# A nanobody against a helical face of an RPN2_C domain-containing protein

The site on this RPN2_C domain-containing protein posed a mixed chemical problem. Nonpolar side chains on its helices lay among amides and charged groups, beside a polar loop. A binder had to cover the greasy surface without leaving polar groups stripped of water and unpaired.

Target sequence: MRDCLYQDDAVTGEAAGLAMGLVMVGGMQTEAYQEMVQYVCDTQHDKIQRGLRTGIALLAYGQQEEAEKLIAPLLEHKSNSVLRSTAVCMLAMAYAGSGKADVVRRLLAKVAADPNQDVKRFAVIAIGFVLSKLVYFQ

Starting nanobody: QVQLVESGGGLVQPGGSLRLSCAASRSIFEIYPVGWYRQAPGKERESVASHVPPFLNLYADSVKGRFTISRDNAKNTVYLQMNSLKPEDTAVYYCTTDDDDDPELSWGQGTQVTVSS

Backbone model:
Amino acid sequence: MRDCLYQDDAVTGEAAGLAMGLVMVGGMQTEAYQEMVQYVCDTQHDKIQRGLRTGIALLAYGQQEEAEKLIAPLLEHKSNSVLRSTAVCMLAMAYAGSGKADVVRRLLAKVAADPNQDVKRFAVIAIGFVLSKLVYFQ
Amino acid sequence: QVQLVESGGGLVQPGGSLRLSCAASRSIFEIYPVGWYRQAPGKERESVASHVPPFLNLYADSVKGRFTISRDNAKNTVYLQMNSLKPEDTAVYYCTTDDDDDPELSWGQGTQVTVSS
């Protein structure tokens, strides 16, 4: 799976990035995280970047506050919007279904103020993930 | 605001090593990213390496395997260990917490690295 990422083939790389994330869902392996973040910043292919961003976000799935040490510095990275958008996706996964108002407020701040349109777009989607918990309502 | 001071530059032969330091006036590196940048004469400033707390180190393709970031929290300092230096690594090296097109406001003096035989 790692070898497919290194081939830098857009279609194969996107699938491999997503597959690595799915295999390691909710796992915080330092080596995998480091490698995936390095590649999401380096790649020239939009599809590979999408797959890696999703894969990195899945590493944080369900971790909530435990993931905040990783998320917070990425979320506020001034010069690199790829890192900020990745952090937004990590918030979505870490707090998926949690409904936590403080997380929604942080995401709304990105929607309102981040200079990068992709970060804003991902922040809107992330609010949906945080609020997506199905509670049996009438 | 926080002052960042670069040091440790010098003249070395190709294949040599240098260790650059980025010293902060207060403790920030446990919380905030720090980036290493360089600018060769007549070229645009480029990112070399970035430290993102708590443990993430990112490198440009041109320096991977040769440069290593480390952090000393007690000294409020981040280091850039530069090994296997090449003439194309010759530049003024800067550290900062932001990428800014106007270095006069956000950039220190930098530290000169010259790789020449």

All structures and outcomes here were computed rather than measured, and real binding may differ. Residues are numbered sequentially along each chain, not by an antibody scheme. Each variant was made from the best design so far, the incumbent.

## CDR2 and the target helices

The first variant combined Pro33→Glu/Pro54→Gly/Phe55→Tyr/Asn57→Tyr. In the binder's CDR1, Pro33 had rested on target Pro73 and His77. In CDR2, Pro54 had touched target Leu70, Phe55 had covered Thr30, Tyr33 and Leu70, and Asn57 had made a backbone hydrogen bond with Gln34. The prediction was a loss in affinity. No reliable pose emerged, and no single swap could be blamed.

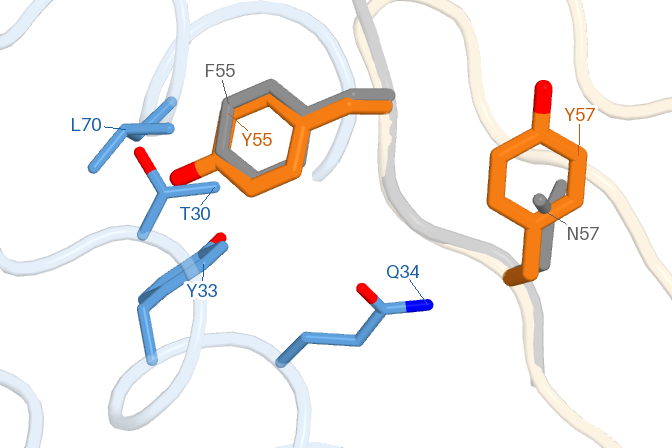
Phe55→Tyr/Asn57→Tyr near target Thr30, Tyr33, Gln34 and Leu70, with old side chains gray, new ones orange and target residues blue. Each close-up shows one of several predicted models, with close polar atoms joined by dashes; only those that persist from model to model count as bonds in the text.

Pro53→Asn replaced a ring that lay against target Pro73. Against the incumbent, it likely lost on binding. The model could not place the variant with confidence, perhaps because proline's restricted backbone had helped shape the CDR2 turn.

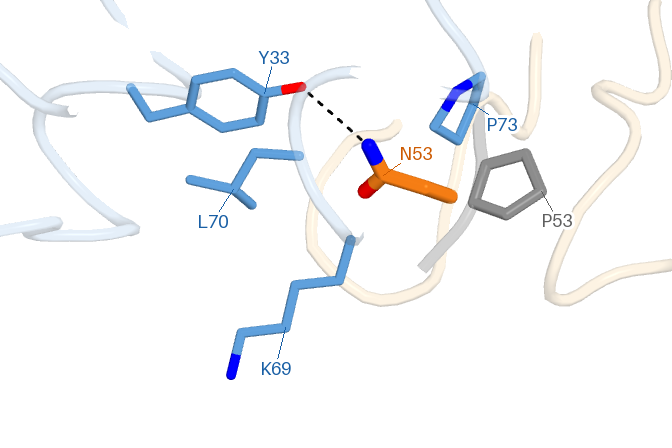
Pro53→Asn with target Tyr33, Lys69, Leu70 and Pro73.

Pro53→Trp put a large aromatic group at the same contact with target Pro73. Carrying it, the nanobody was probably a much weaker binder. Its placement was again uncertain, and bulk may have compounded the loss of backbone restraint.

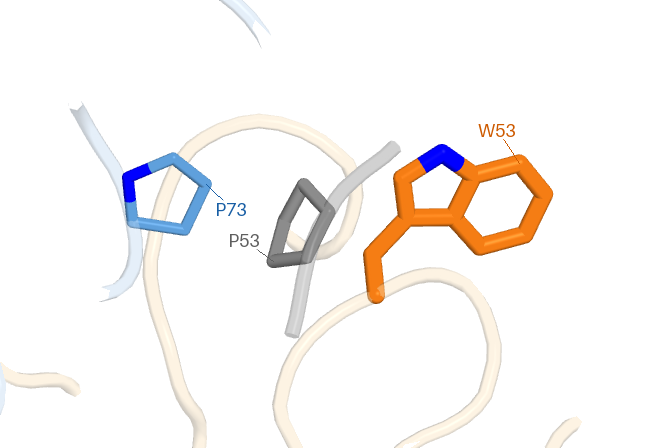
Pro53→Trp beside target Pro73.

## Around the target loop and Pro73

Asp99→Ile changed a CDR3 residue that touched target Ser79. The computed result was essentially no change in affinity, so the incumbent stayed. Ile99 found no lasting partner, suggesting that neither the charge nor the old contact mattered much in this design.

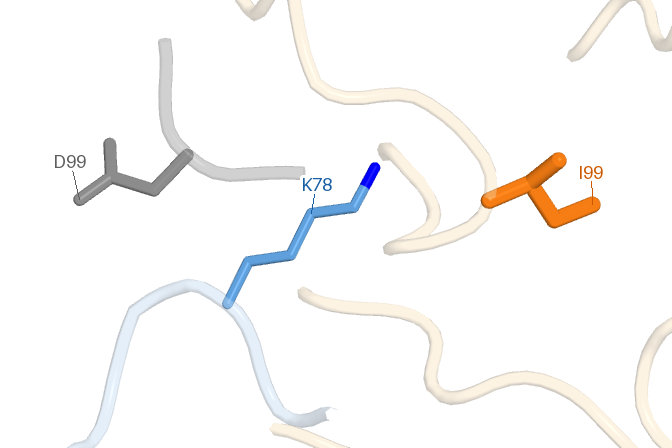
Asp99→Ile near target Lys78, with the old binder laid onto the new pose.

Pro33→Ile altered the CDR1 contact with target Pro73 and His77. It likely lost heavily to the incumbent, and no dependable complex was modelled. Nonpolar character alone apparently could not replace proline's compact ring.

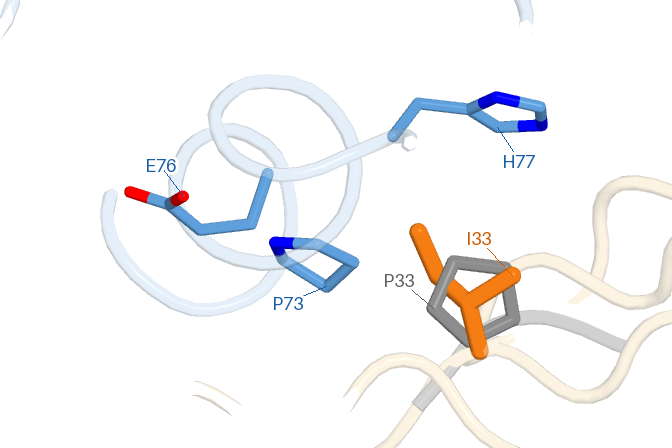
Pro33→Ile with target Pro73, Glu76 and His77.

Pro33→Asp/Leu58→Val changed that proline again, along with a CDR2 leucine lying against target Val37, Gln38 and Leu83. This nanobody was probably a weaker binder than the incumbent. Its pose was unresolved, and either the new charge or valine's shorter reach could have been responsible.

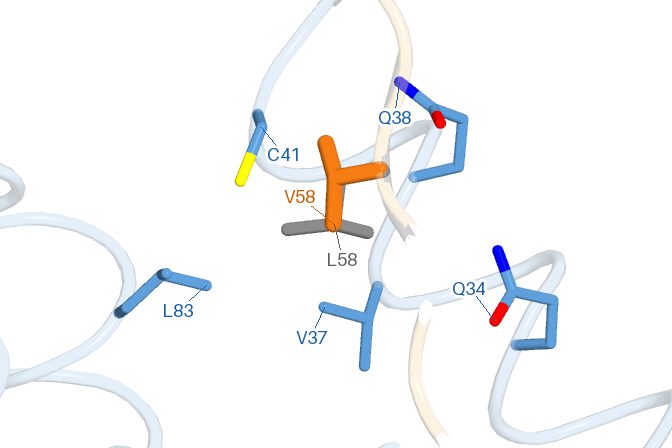
Leu58→Val near target Val37, Gln38 and Leu83, with the variant laid onto the earlier design's pose.

Val52→Ala trimmed a CDR2 side chain seated on target Pro73 and Leu74. The prediction was a large loss in affinity. No convincing pose remained, plausibly because a lone methyl group left this nonpolar patch poorly covered.

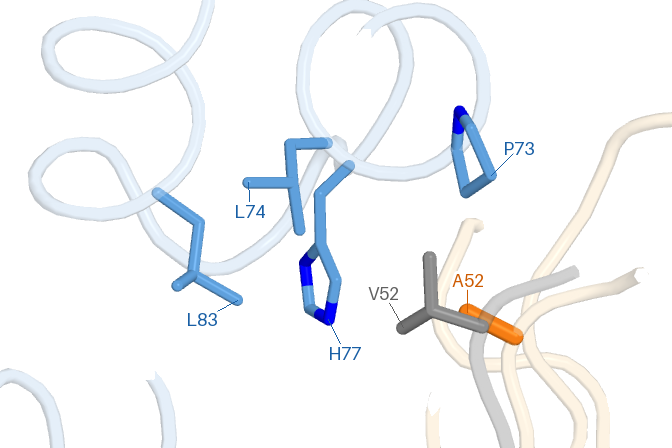
Val52→Ala with target Pro73, Leu74, His77 and Leu83.

Val52→Ile added a carbon at the same contact with target Pro73 and Leu74. It likely won on binding and became the incumbent. Ile52 kept both partners and reached His77. Elsewhere, target Lys78 gained a salt bridge with binder Asp100 and a backbone hydrogen bond with Asp102, while binder Pro53 left Pro73. Together with the alanine result, this suggested that fuller nonpolar packing helped here.

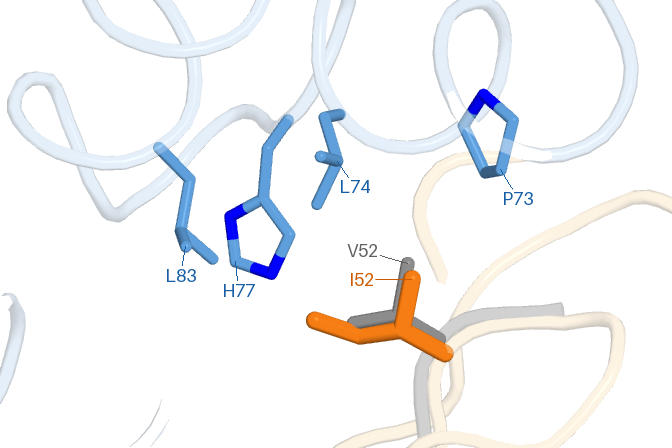
Val52→Ile with target Pro73, Leu74, His77 and Leu83.

## Across the three CDRs

Next came Phe55→Tyr/Asn57→Val/Asp99→Glu/Asp102→Thr. Phe55 had covered target Thr30, Tyr33 and Leu70, while Asn57 and Asp102 had made backbone hydrogen bonds with target Gln34 and Lys78, respectively. Asp99 by then had no regular partner. The resulting nanobody was probably a stronger binder, and all these swaps were carried forward.

Tyr55 and Val57 preserved the old contacts, and Glu99 stayed free. Thr102 kept the backbone bond and added a further hydrogen bond to Lys78, while binder Leu105 settled against target Ser79. The firmer hold on the loop may explain the gain, although no swap was isolated. Tyr55 had also appeared in the first variant, so a losing combination need not condemn each member.

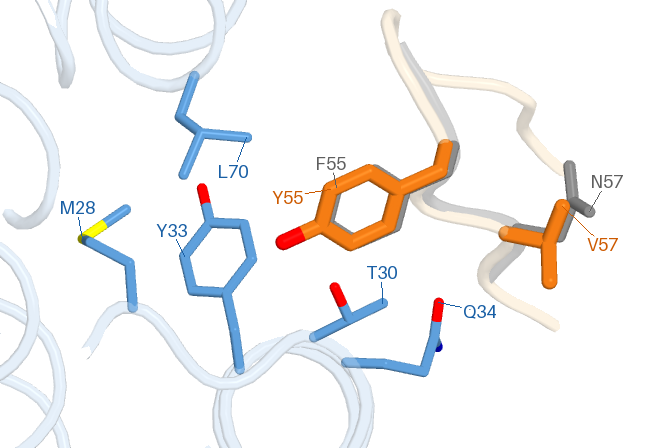
Phe55→Tyr/Asn57→Val with target Met28, Thr30, Tyr33, Gln34 and Leu70.

Pro33→Gln/Ile52→Lys changed residues that shared target Pro73, with Pro33 also touching His77 and Ile52 touching Leu74. The computed outcome was a large loss in affinity, with no trustworthy pose. Burying lysine's charge on a nonpolar patch would be costly, though losing the proline might have sufficed.

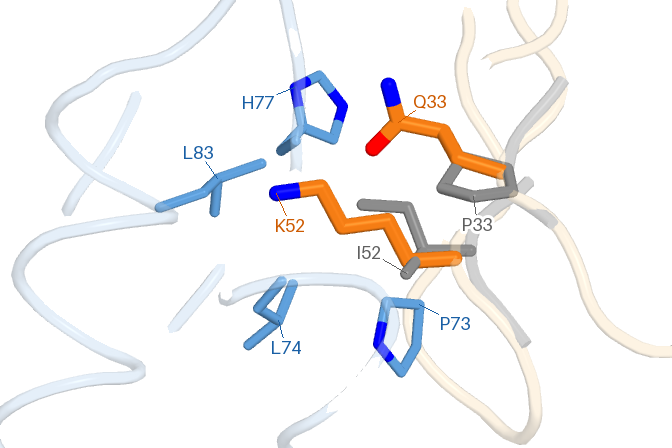
Pro33→Gln/Ile52→Lys near target Pro73, Leu74 and His77, with the variant laid onto the earlier design's pose.

## CDR3 and target Lys78

Glu99→Asp/Glu104→Gly restored the original residue at an unengaged position and removed a side chain that only grazed target Lys78. The pair likely won on binding and became the incumbent. Asp99 and Gly104 both made backbone hydrogen bonds with Lys78. Binder Ile52 regained contact with target His77, and binder Leu105 lost a contact with Lys78. Glycine's flexibility may have let CDR3 close around the lysine, but the swaps were not tested separately.

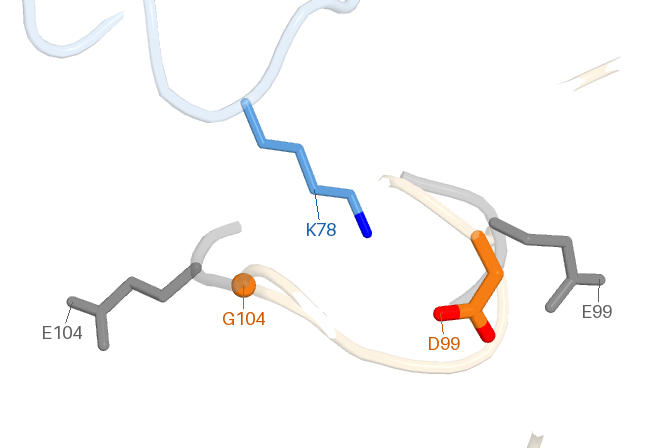
Glu99→Asp/Glu104→Gly around target Lys78.

Pro103→Gln replaced another residue that merely brushed target Lys78. Carrying it, the nanobody was probably a weaker binder. Gln103 made equally marginal contact, so the contacts did not explain the loss. Proline may have supported the loop's shape.

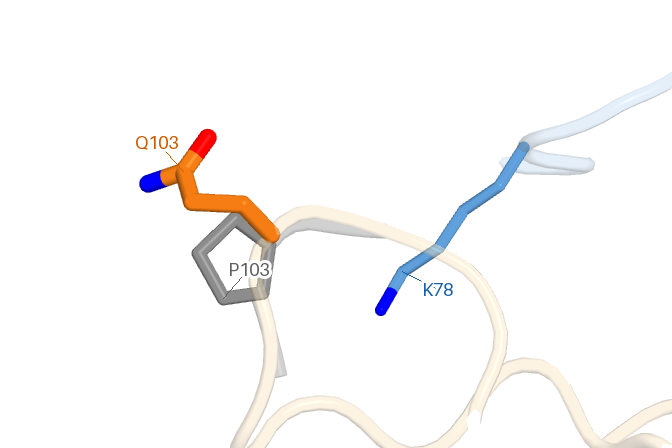
Pro103→Gln beside target Lys78.

## Along the target's Tyr33–Gln38 stretch

Leu56→Ile moved the branch point of a side chain nestled against target Tyr33, Gln34 and Val37. The prediction was a loss in affinity. Ile56 retained those partners, but binder Pro33 slipped off target Pro73. Branching nearer the backbone may have shifted how the nanobody sat.

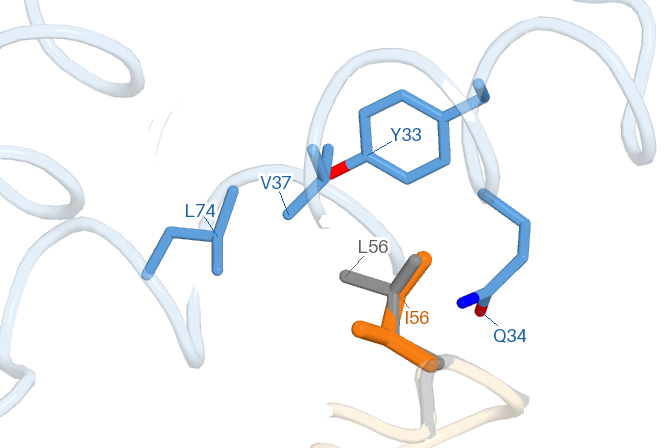
Leu56→Ile with target Tyr33, Gln34, Val37 and Leu74.

Leu58→Tyr enlarged a residue then resting on target Val37 and Gln38. Against the incumbent, it likely lost by a wide margin. The model found no secure arrangement, perhaps because the rigid ring overfilled a space suited to leucine.

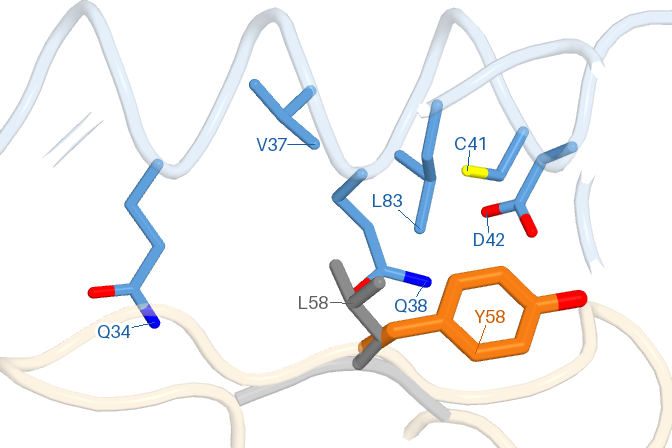
Leu58→Tyr with target Val37, Gln38, Cys41, Asp42 and Leu83.

Val57→Tyr/Thr102→Glu changed residues that made backbone hydrogen bonds with target Gln34 and Lys78, respectively. This nanobody was probably a much weaker binder. Both bonds survived, leaving the drop unexplained by contacts. Tyr57 had also featured in the first variant, but was never tested alone.

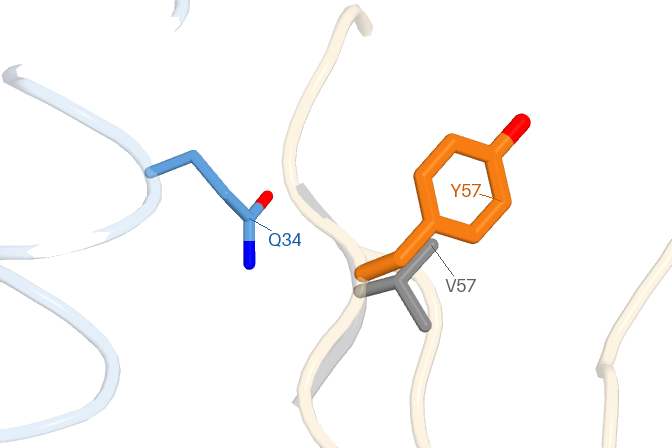
Val57→Tyr beside target Gln34.

## The assembled interface

The best design carried Val52→Ile/Phe55→Tyr/Asn57→Val/Asp102→Thr/Glu104→Gly. It was predicted to bind far better than the start, with moderate confidence in the modelled interface.

Final nanobody: QVQLVESGGGLVQPGGSLRLSCAASRSIFEIYPVGWYRQAPGKERESVASHIPPYLVLYADSVKGRFTISRDNAKNTVYLQMNSLKPEDTAVYYCTTDDDDTPGLSWGQGTQVTVSS

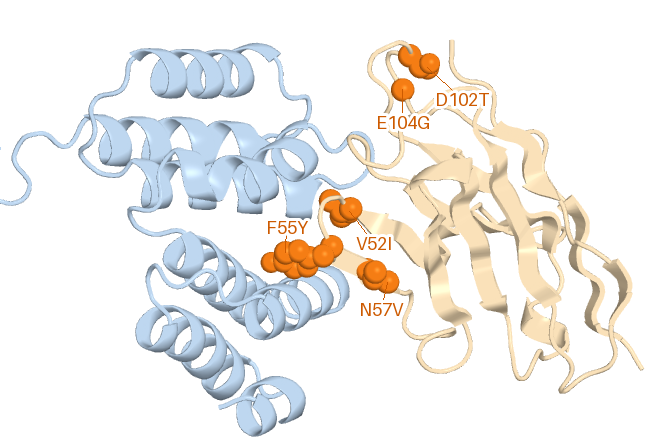
The final complex, with the target pale blue, the binder pale orange and side chains that differ from the start as orange spheres.

On the target helices, the predictions favored closely fitted nonpolar side chains. Binder Pro33 and Ile52 covered the patch around target Pro73, an aromatic ring at binder position 55 met Thr30, Tyr33 and Leu70, and leucines at 56 and 58 shared target Val37. The model also placed backbone hydrogen bonds from binder Val57 and Tyr59 to target Gln34 and Gln38. Framework Lys64 paired with target Asp42, and framework Tyr37 hydrogen-bonded to Ser79, though neither was varied.

At the target loop, the predictions favored a CDR3 that surrounded Lys78 with hydrogen bonds, largely through backbone, using Asp98, Asp99, Thr102 and Gly104. They argued against replacing the binder's prolines at 33, 53 or 103, shrinking residue 52 or probably charging it, moving the branch at 56, and putting a bulky ring at 58.